Researcher: The target is a plasmid stabilization system protein from Myxococcaceae, possibly just one domain of it.

Target sequence: MSPVHLHPDALQEAQTTVEWYEDKREGLGIEFLAELRRSVEAISANPRVAPLWPGAQAKAAGIHRFHMERFPFVLPYVVVGEQVTLLAIAHERRRPMYWQRRALAASHH

Starting nanobody: EVQLVESGGGLVQTGDSLRLSCAASGSDISSKIMAWFRQAPGKQRELVARVLSSGRTIYADFAKVRFTISRDTAKQTVYLQMSSLRPEDTAVYYCAVQSPLYDYWGQGTQVTVSS

The two are predicted to dock like this:
Amino acid sequence: MSPVHLHPDALQEAQTTVEWYEDKREGLGIEFLAELRRSVEAISANPRVAPLWPGAQAKAAGIHRFHMERFPFVLPYVVVGEQVTLLAIAHERRRPMYWQRRALAASHH
Amino acid sequence: EVQLVESGGGLVQTGDSLRLSCAASGSDISSKIMAWFRQAPGKQRELVARVLSSGRTIYADFAKVRFTISRDTAKQTVYLQMSSLRPEDTAVYYCAVQSPLYDYWGQGTQVTVSS
Repeated sequence: MSPVHLHPDALQEAQTTVEWYEDKREGLGIEFLAELRRSVEAISANPRVAPLWPGAQAKAAGIHRFHMERFPFVLPYVVVGEQVTLLAIAHERRRPMYWQRRALAASHH
Repeated sequence: EVQLVESGGGLVQTGDSLRLSCAASGSDISSKIMAWFRQAPGKQRELVARVLSSGRTIYADFAKVRFTISRDTAKQTVYLQMSSLRPEDTAVYYCAVQSPLYDYWGQGTQVTVSS
């Protein structure tokens, strides 16, 4: 299993999303968190199986894309050596690749 | 990396109050999701109360009136104030940090409520 780290902004996004769903329905944020953890576990087990993010620049940067099942979020991540860095917990309706600069910080680790 | 140590459990009578404490070390808890869970013999661990990073609190139905979760960031401690205790509250009570990647648990503290 590859170690998985969250970019600090992805960590903040996860916490904010949990609180947003809890405001909608008690317990829903915890369901989101449970699926996020299952997604991270799947990524950790096979980090290079998920498709690369579309676009020549993102593919050259080695950015993978993992879709959550129940929740409308995508998880862009990079693999450097054996380490996985999760760049964002990105709602599918947000501006595409708003997290792109985070990939530069991850590659220097 | 975070370590959690619960205290304040013990043997009490029906109707008593009890305050549980959870001392945290190794990480700052001010912006973390903190929770109390309990587990009675032969039962699954169940949520008692949760405090979100915003300070919003969430309670299980059985706890909504009788229990209060709070956080003291200066002491790095989370409390569970329990009142009007009943025999069915008898359980091991666990403190937890619920992070995006997984939970960290304390060792638990026994609460026993006699009739």

What is the site like?

Modeller: It is mostly helical, with a strand and a loop alongside. All structures and outcomes here are computational predictions, judged at the interface, not measurements. Mutations are in the nanobody, numbered sequentially, and the residues they contact are the target's. The template is the best design so far.

Researcher: What does S31R do? Ser31, in CDR1, only grazes target Gln15.

Modeller: Computed binding is essentially unchanged. Arginine also just grazes Gln15, so the template stays.

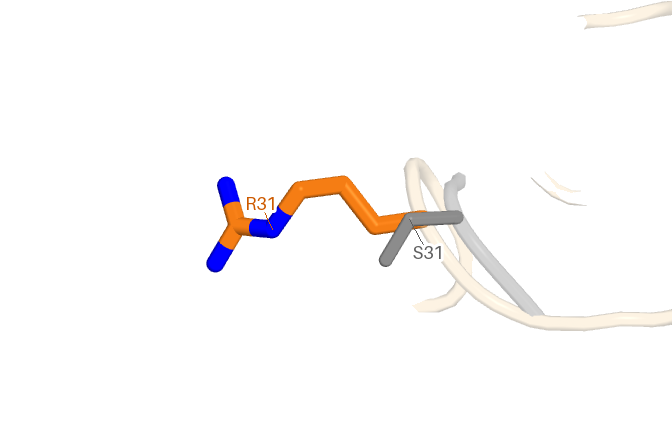
S31R, old side chain gray and new orange, with no target residue (blue in other close-ups) near enough to draw. In every panel, a dashed line is a polar contact in that particular model; the text goes by what most predictions agree on, which may be fewer bonds.

Researcher: And R56Q, S99R, Y102S and D103R together? Arg56 and Asp103 form salt bridges with target Asp23 and Arg37, respectively. Ser99's backbone hydrogen-bonds to Arg37, which Tyr102 brushes.

Modeller: Computed binding goes down sharply, with no reliable pose. Removing both bridging partners and putting positive charges near Arg37 are plausible causes.

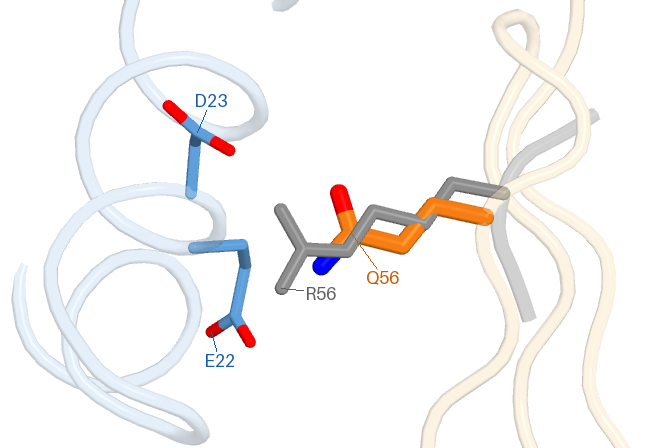
R56Q beside target Glu22 and Asp23.

Researcher: What about P100N? Pro100, in CDR3, rests on target Leu6, Leu11 and Ala14, its backbone bonding to Arg37.

Modeller: That alone is predicted to diminish binding greatly, leaving the docking uncertain. Proline probably supplies both a nonpolar surface and a rigid loop shape.

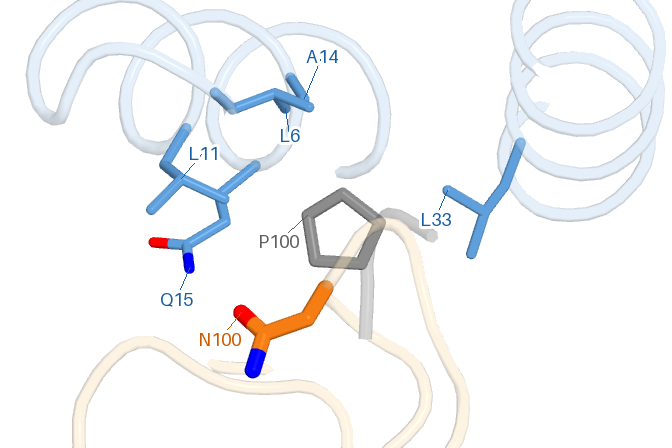
P100N with target Leu6, Leu11 and Ala14.

Researcher: L52R with Y102D? Leu52, in CDR2, lies against target Glu19 and Glu22, while Tyr102 skims Arg37.

Modeller: Computed binding goes far down. The charges look complementary, but there is no trustworthy pose to explain the loss.

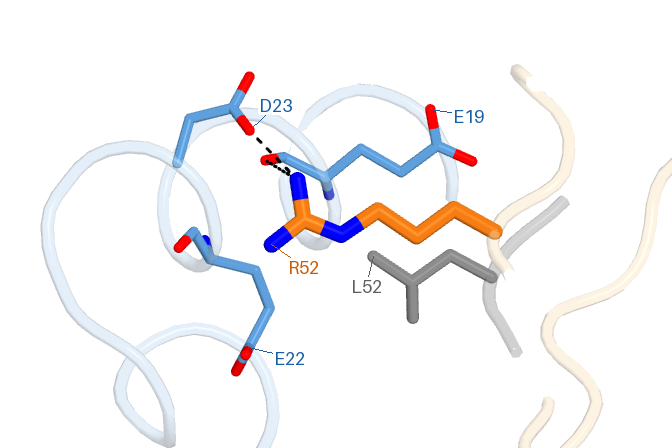
L52R near target Glu19, Glu22 and Asp23.

Researcher: How do L52I, R56Q, I58V and S99G fare? Leu52 and Ile58 both touch target Glu22, Arg56 pairs with Asp23, and Ser99 bonds to Arg37.

Modeller: They are predicted to diminish binding, and placement is uncertain. Losing Arg56's charge or loosening CDR3 with glycine could contribute.

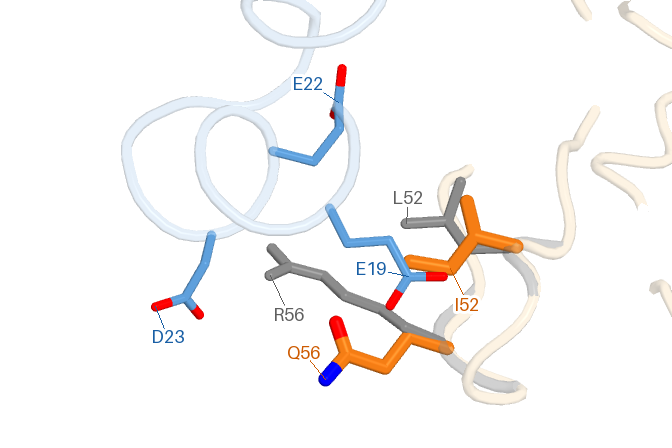
L52I and R56Q, overlaid on the template's pose, near target Glu19, Glu22 and Asp23.

Researcher: S54N plus Q98K? Ser54 hydrogen-bonds to target Glu19 through backbone and side chain, and Gln98 grazes Arg37.

Modeller: Computed binding goes down steeply, without a dependable pose. Asparagine may fit Glu19 poorly, or lysine may repel Arg37. The starting design remains the template.

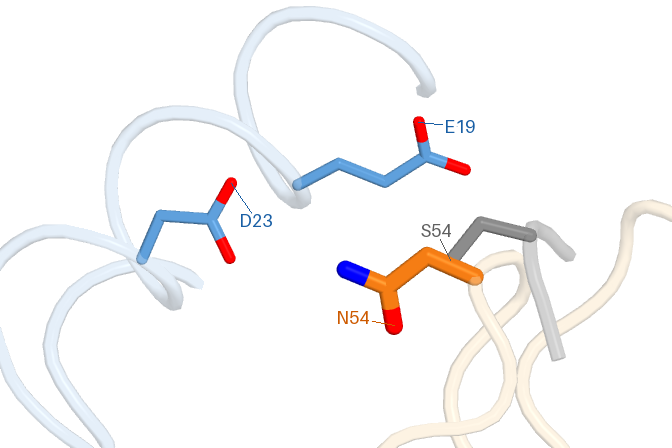
S54N beside target Glu19 and Asp23.

Researcher: S31I with I58H? Ser31 skims target Gln15, and Ile58 leans on Glu22.

Modeller: The pair is predicted to boost binding and becomes the template. His58 hydrogen-bonds to Glu22 and reaches Glu26, while Ile31 still only skims Gln15. A hydrogen-bond donor plausibly suits this acidic patch, though neither mutation is isolated.

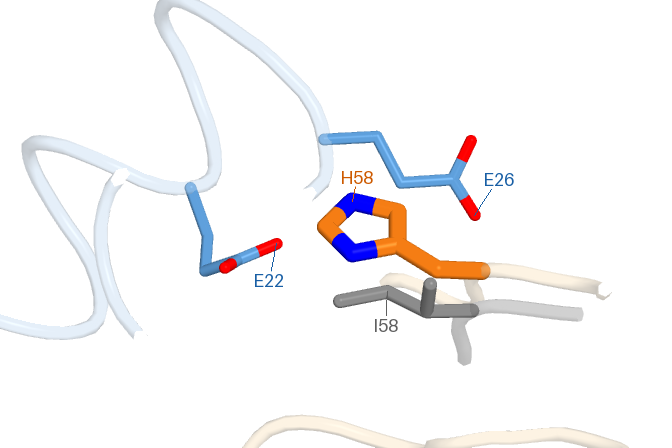
I58H with target Glu22 and Glu26.

Researcher: What of S53H? Ser53 hydrogen-bonds to target Glu19 through backbone and side chain.

Modeller: Computed binding goes up, so His53 is kept. It only brushes Gln15 and Glu19, but the nanobody's Arg56 gains a salt bridge to Glu19, Ser54 settles against that glutamate, and Pro100 trades Ala14 for Leu33. The benefit seems indirect.

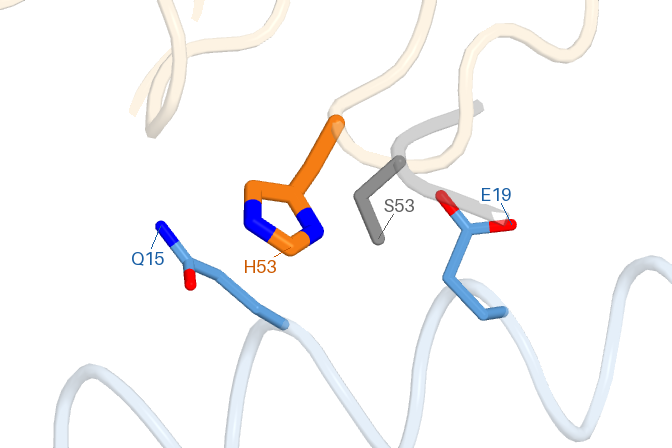
S53H near target Gln15 and Glu19.

Researcher: K32F and L101I? Lys32 has no lasting contact, and Leu101 sits on target Val4, Leu6 and Val40.

Modeller: Up goes computed binding, and both enter the template. Phe32 covers Leu11, Ala14, Gln15, Val18 and Leu33, a largely nonpolar patch that should suit an aromatic ring. Ile101 touches His5 and Leu6, its backbone bonding to Arg37. Either could contribute.

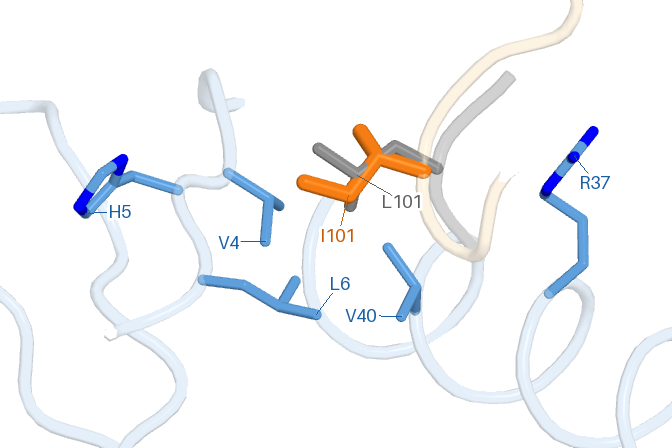
L101I with target Val4, His5, Leu6, Arg37 and Val40.

Researcher: H53A with S99T? His53 now rests on target Gln15, and Ser99's backbone bonds to Arg37.

Modeller: This is predicted to diminish binding. Ala53 makes a backbone bond to Glu19, but Thr99 only grazes Leu33 and Arg37, and Phe32 loses Gln15. Reduced coverage of Gln15 may matter.

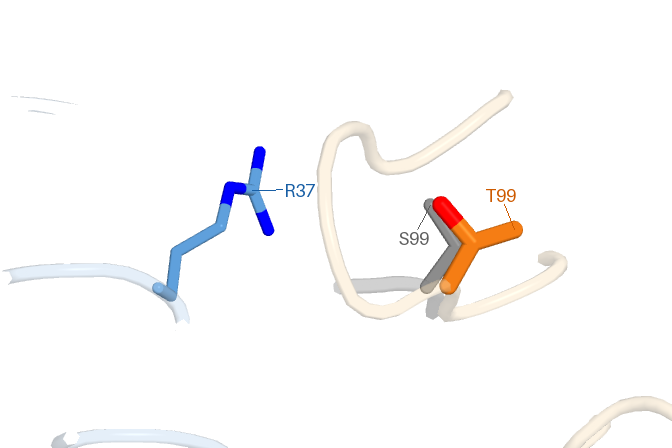
S99T beside target Arg37.

Researcher: F32R and D103F? Phe32 covers the patch around target Leu11, and Asp103 pairs with Arg37.

Modeller: Computed binding goes down. Arg32 scarcely reaches Leu11, Phe103 finds no steady partner, and Ser99's bond to Arg37 disappears. Nonpolar packing and charge pairing probably both suffer.

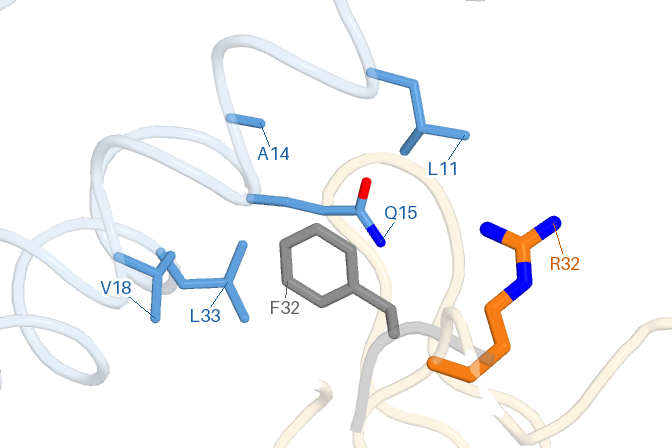
F32R with target Leu11, Ala14, Gln15, Val18 and Leu33.

Researcher: Consider F32Y, L52H, S54N and S99D. Phe32 covers that same patch, Leu52 touches target Glu19 and Glu22, Ser54 bonds to Glu19, and Ser99 to Arg37.

Modeller: They are predicted to diminish binding severely. His52 and Asn54 hydrogen-bond to Glu19, and Asp99 keeps the backbone bond, but Tyr32 has no stable contact and His58 shifts its bond from Glu22 to Glu26. New polar contacts apparently cannot replace the lost packing.

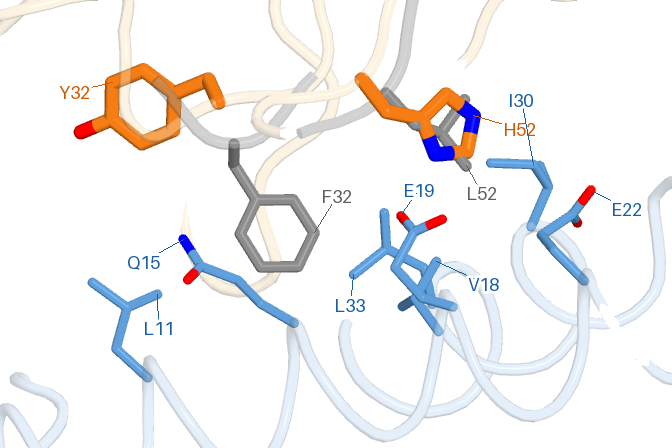
L52H and F32Y with target Leu11, Val18, Glu19 and Glu22.

Researcher: L52F alone? Leu52 lies against target Glu19 and Glu22.

Modeller: Computed binding holds about level, as does the template. Phe52 touches Val18, Glu22 and Ile30, while His58 loses its contact with Ile30, perhaps an even trade.

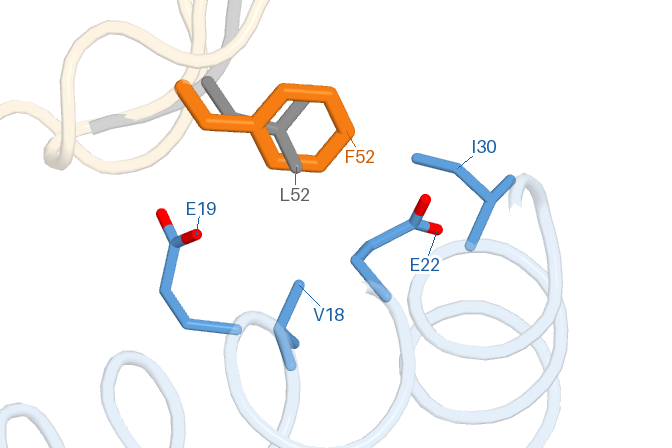
L52F with target Val18, Glu19, Glu22 and Ile30.

Researcher: R50N, L52N, S99Y and Y102R? Arg50 rests on target Ile30, Leu52 on the two glutamates, Ser99 bonds to Arg37, and Tyr102 brushes Val4 and Arg37.

Modeller: A large drop in computed binding follows, with no convincing pose. The short, polar asparagines may give up packing, or Tyr99 may crowd Arg37.

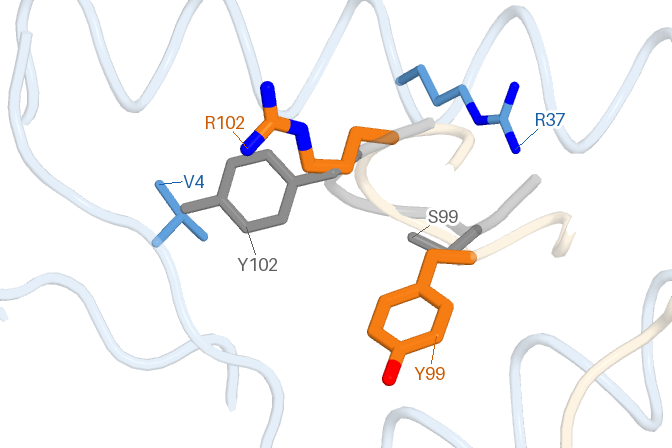
S99Y and Y102R near target Val4 and Arg37.

Researcher: L52F with S99T, Y102R and D103E? Leu52 touches target Glu19 and Glu22. Arg37 takes Ser99's backbone bond, Asp103's salt bridge and a light touch from Tyr102.

Modeller: The combination is predicted to boost binding and becomes the template. Phe52 again meets Val18, Glu22 and Ile30, Thr99 keeps the backbone bond, and Arg102 grazes Arg37. Glu103 both bridges to Arg37 and lies along it. Since L52F alone changes little, glutamate's extra reach is a plausible but unisolated contributor.

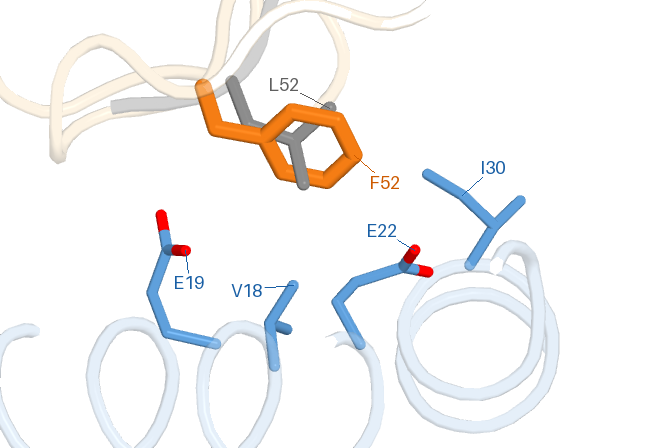
L52F beside target Val18, Glu19, Glu22 and Ile30.

Researcher: I31M, F32Y, F52V and P100L? Ile31 now touches target Leu11 and bonds to Gln15 through its backbone, while Phe32 only grazes Gln15. Phe52 meets Val18, Glu22 and Ile30, and Pro100 meets Leu6, Leu33 and Leu36.

Modeller: Computed binding goes down heavily. Tyr32 gains contacts, including a bond to Leu11's backbone, but Met31 loses its hold, Val52 misses Val18 and Ile30, Leu100 misses Leu33, and Arg56's bridge to Glu19 breaks. These scattered losses presumably outweigh the gains.

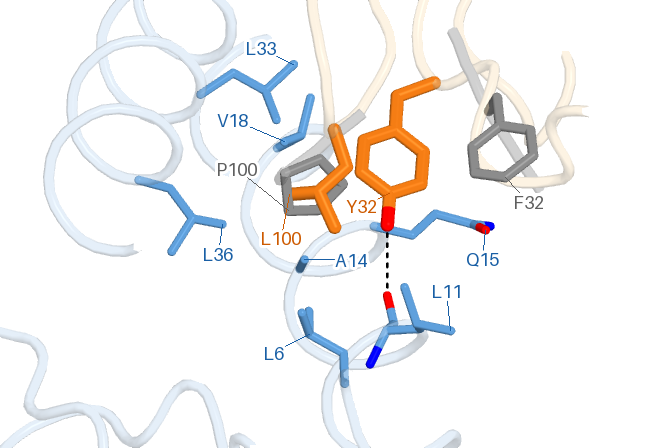
P100L and F32Y with target Leu6, Leu11, Gln15, Leu33 and Leu36.

Researcher: S54A and R56Q? Ser54 bonds twice to target Glu19, and Arg56 bridges to Glu19 and Asp23.

Modeller: They are predicted to diminish binding. Ala54 retains only the backbone bond, and Gln56 just brushes Glu22 and Asp23. This acidic stretch likely prefers the hydroxyl and positive charge, though their shares are unresolved.

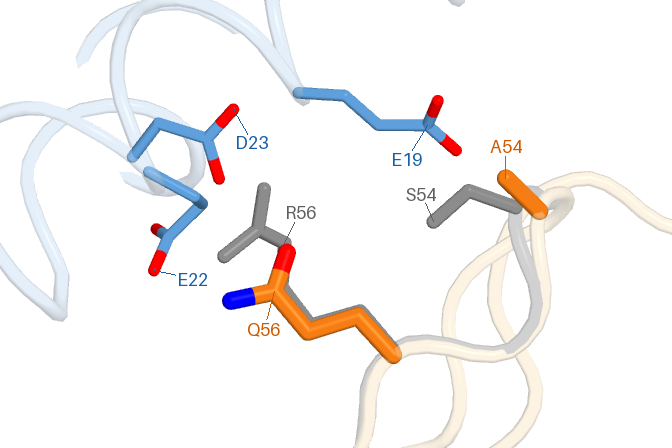
R56Q and S54A with target Glu19, Glu22 and Asp23.

Researcher: Which design comes out best?

Modeller: The template carrying S31I, K32F, L52F, S53H, I58H, S99T, L101I, Y102R and D103E. Its computed binding is far above the start's, with a confidently modelled interface.

Final nanobody: EVQLVESGGGLVQTGDSLRLSCAASGSDISIFIMAWFRQAPGKQRELVARVFHSGRTHYADFAKVRFTISRDTAKQTVYLQMSSLRPEDTAVYYCAVQTPIREYWGQGTQVTVSS

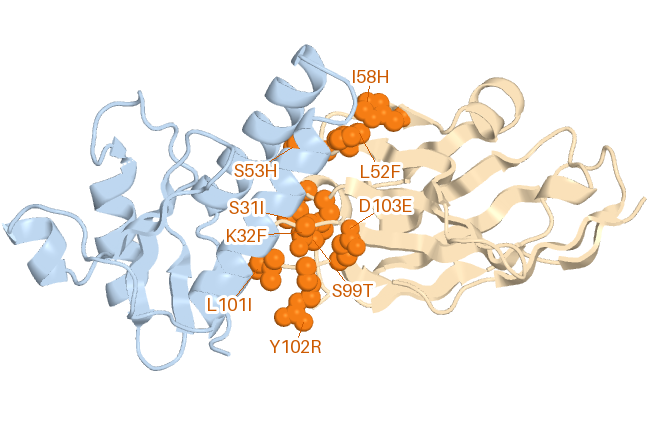
The final complex, target pale blue and nanobody pale orange, with mutated side chains as orange spheres.

Researcher: What does this target want from a binder?

Modeller: The predictions favor donors and positive charge in CDR2, namely Ser54, Arg56 and His58, facing the target's acidic Glu19, Glu22, Asp23 and Glu26, with His53 near Gln15. They favor nonpolar packing too: the nanobody's Pro100 and Ile101 at target Leu6, Ile31 at Leu11, and leucine or phenylalanine at 52, beside Arg50 on target Ile30. Phe32 is retained, though its contacts vary. Target Arg37 is best met by a backbone bond from a small residue at 99 and an acid at 103.

They suggest avoiding replacing Pro100 and, less certainly because those mutations come in groups, removing the charges at 56 or 103 or making position 52 polar.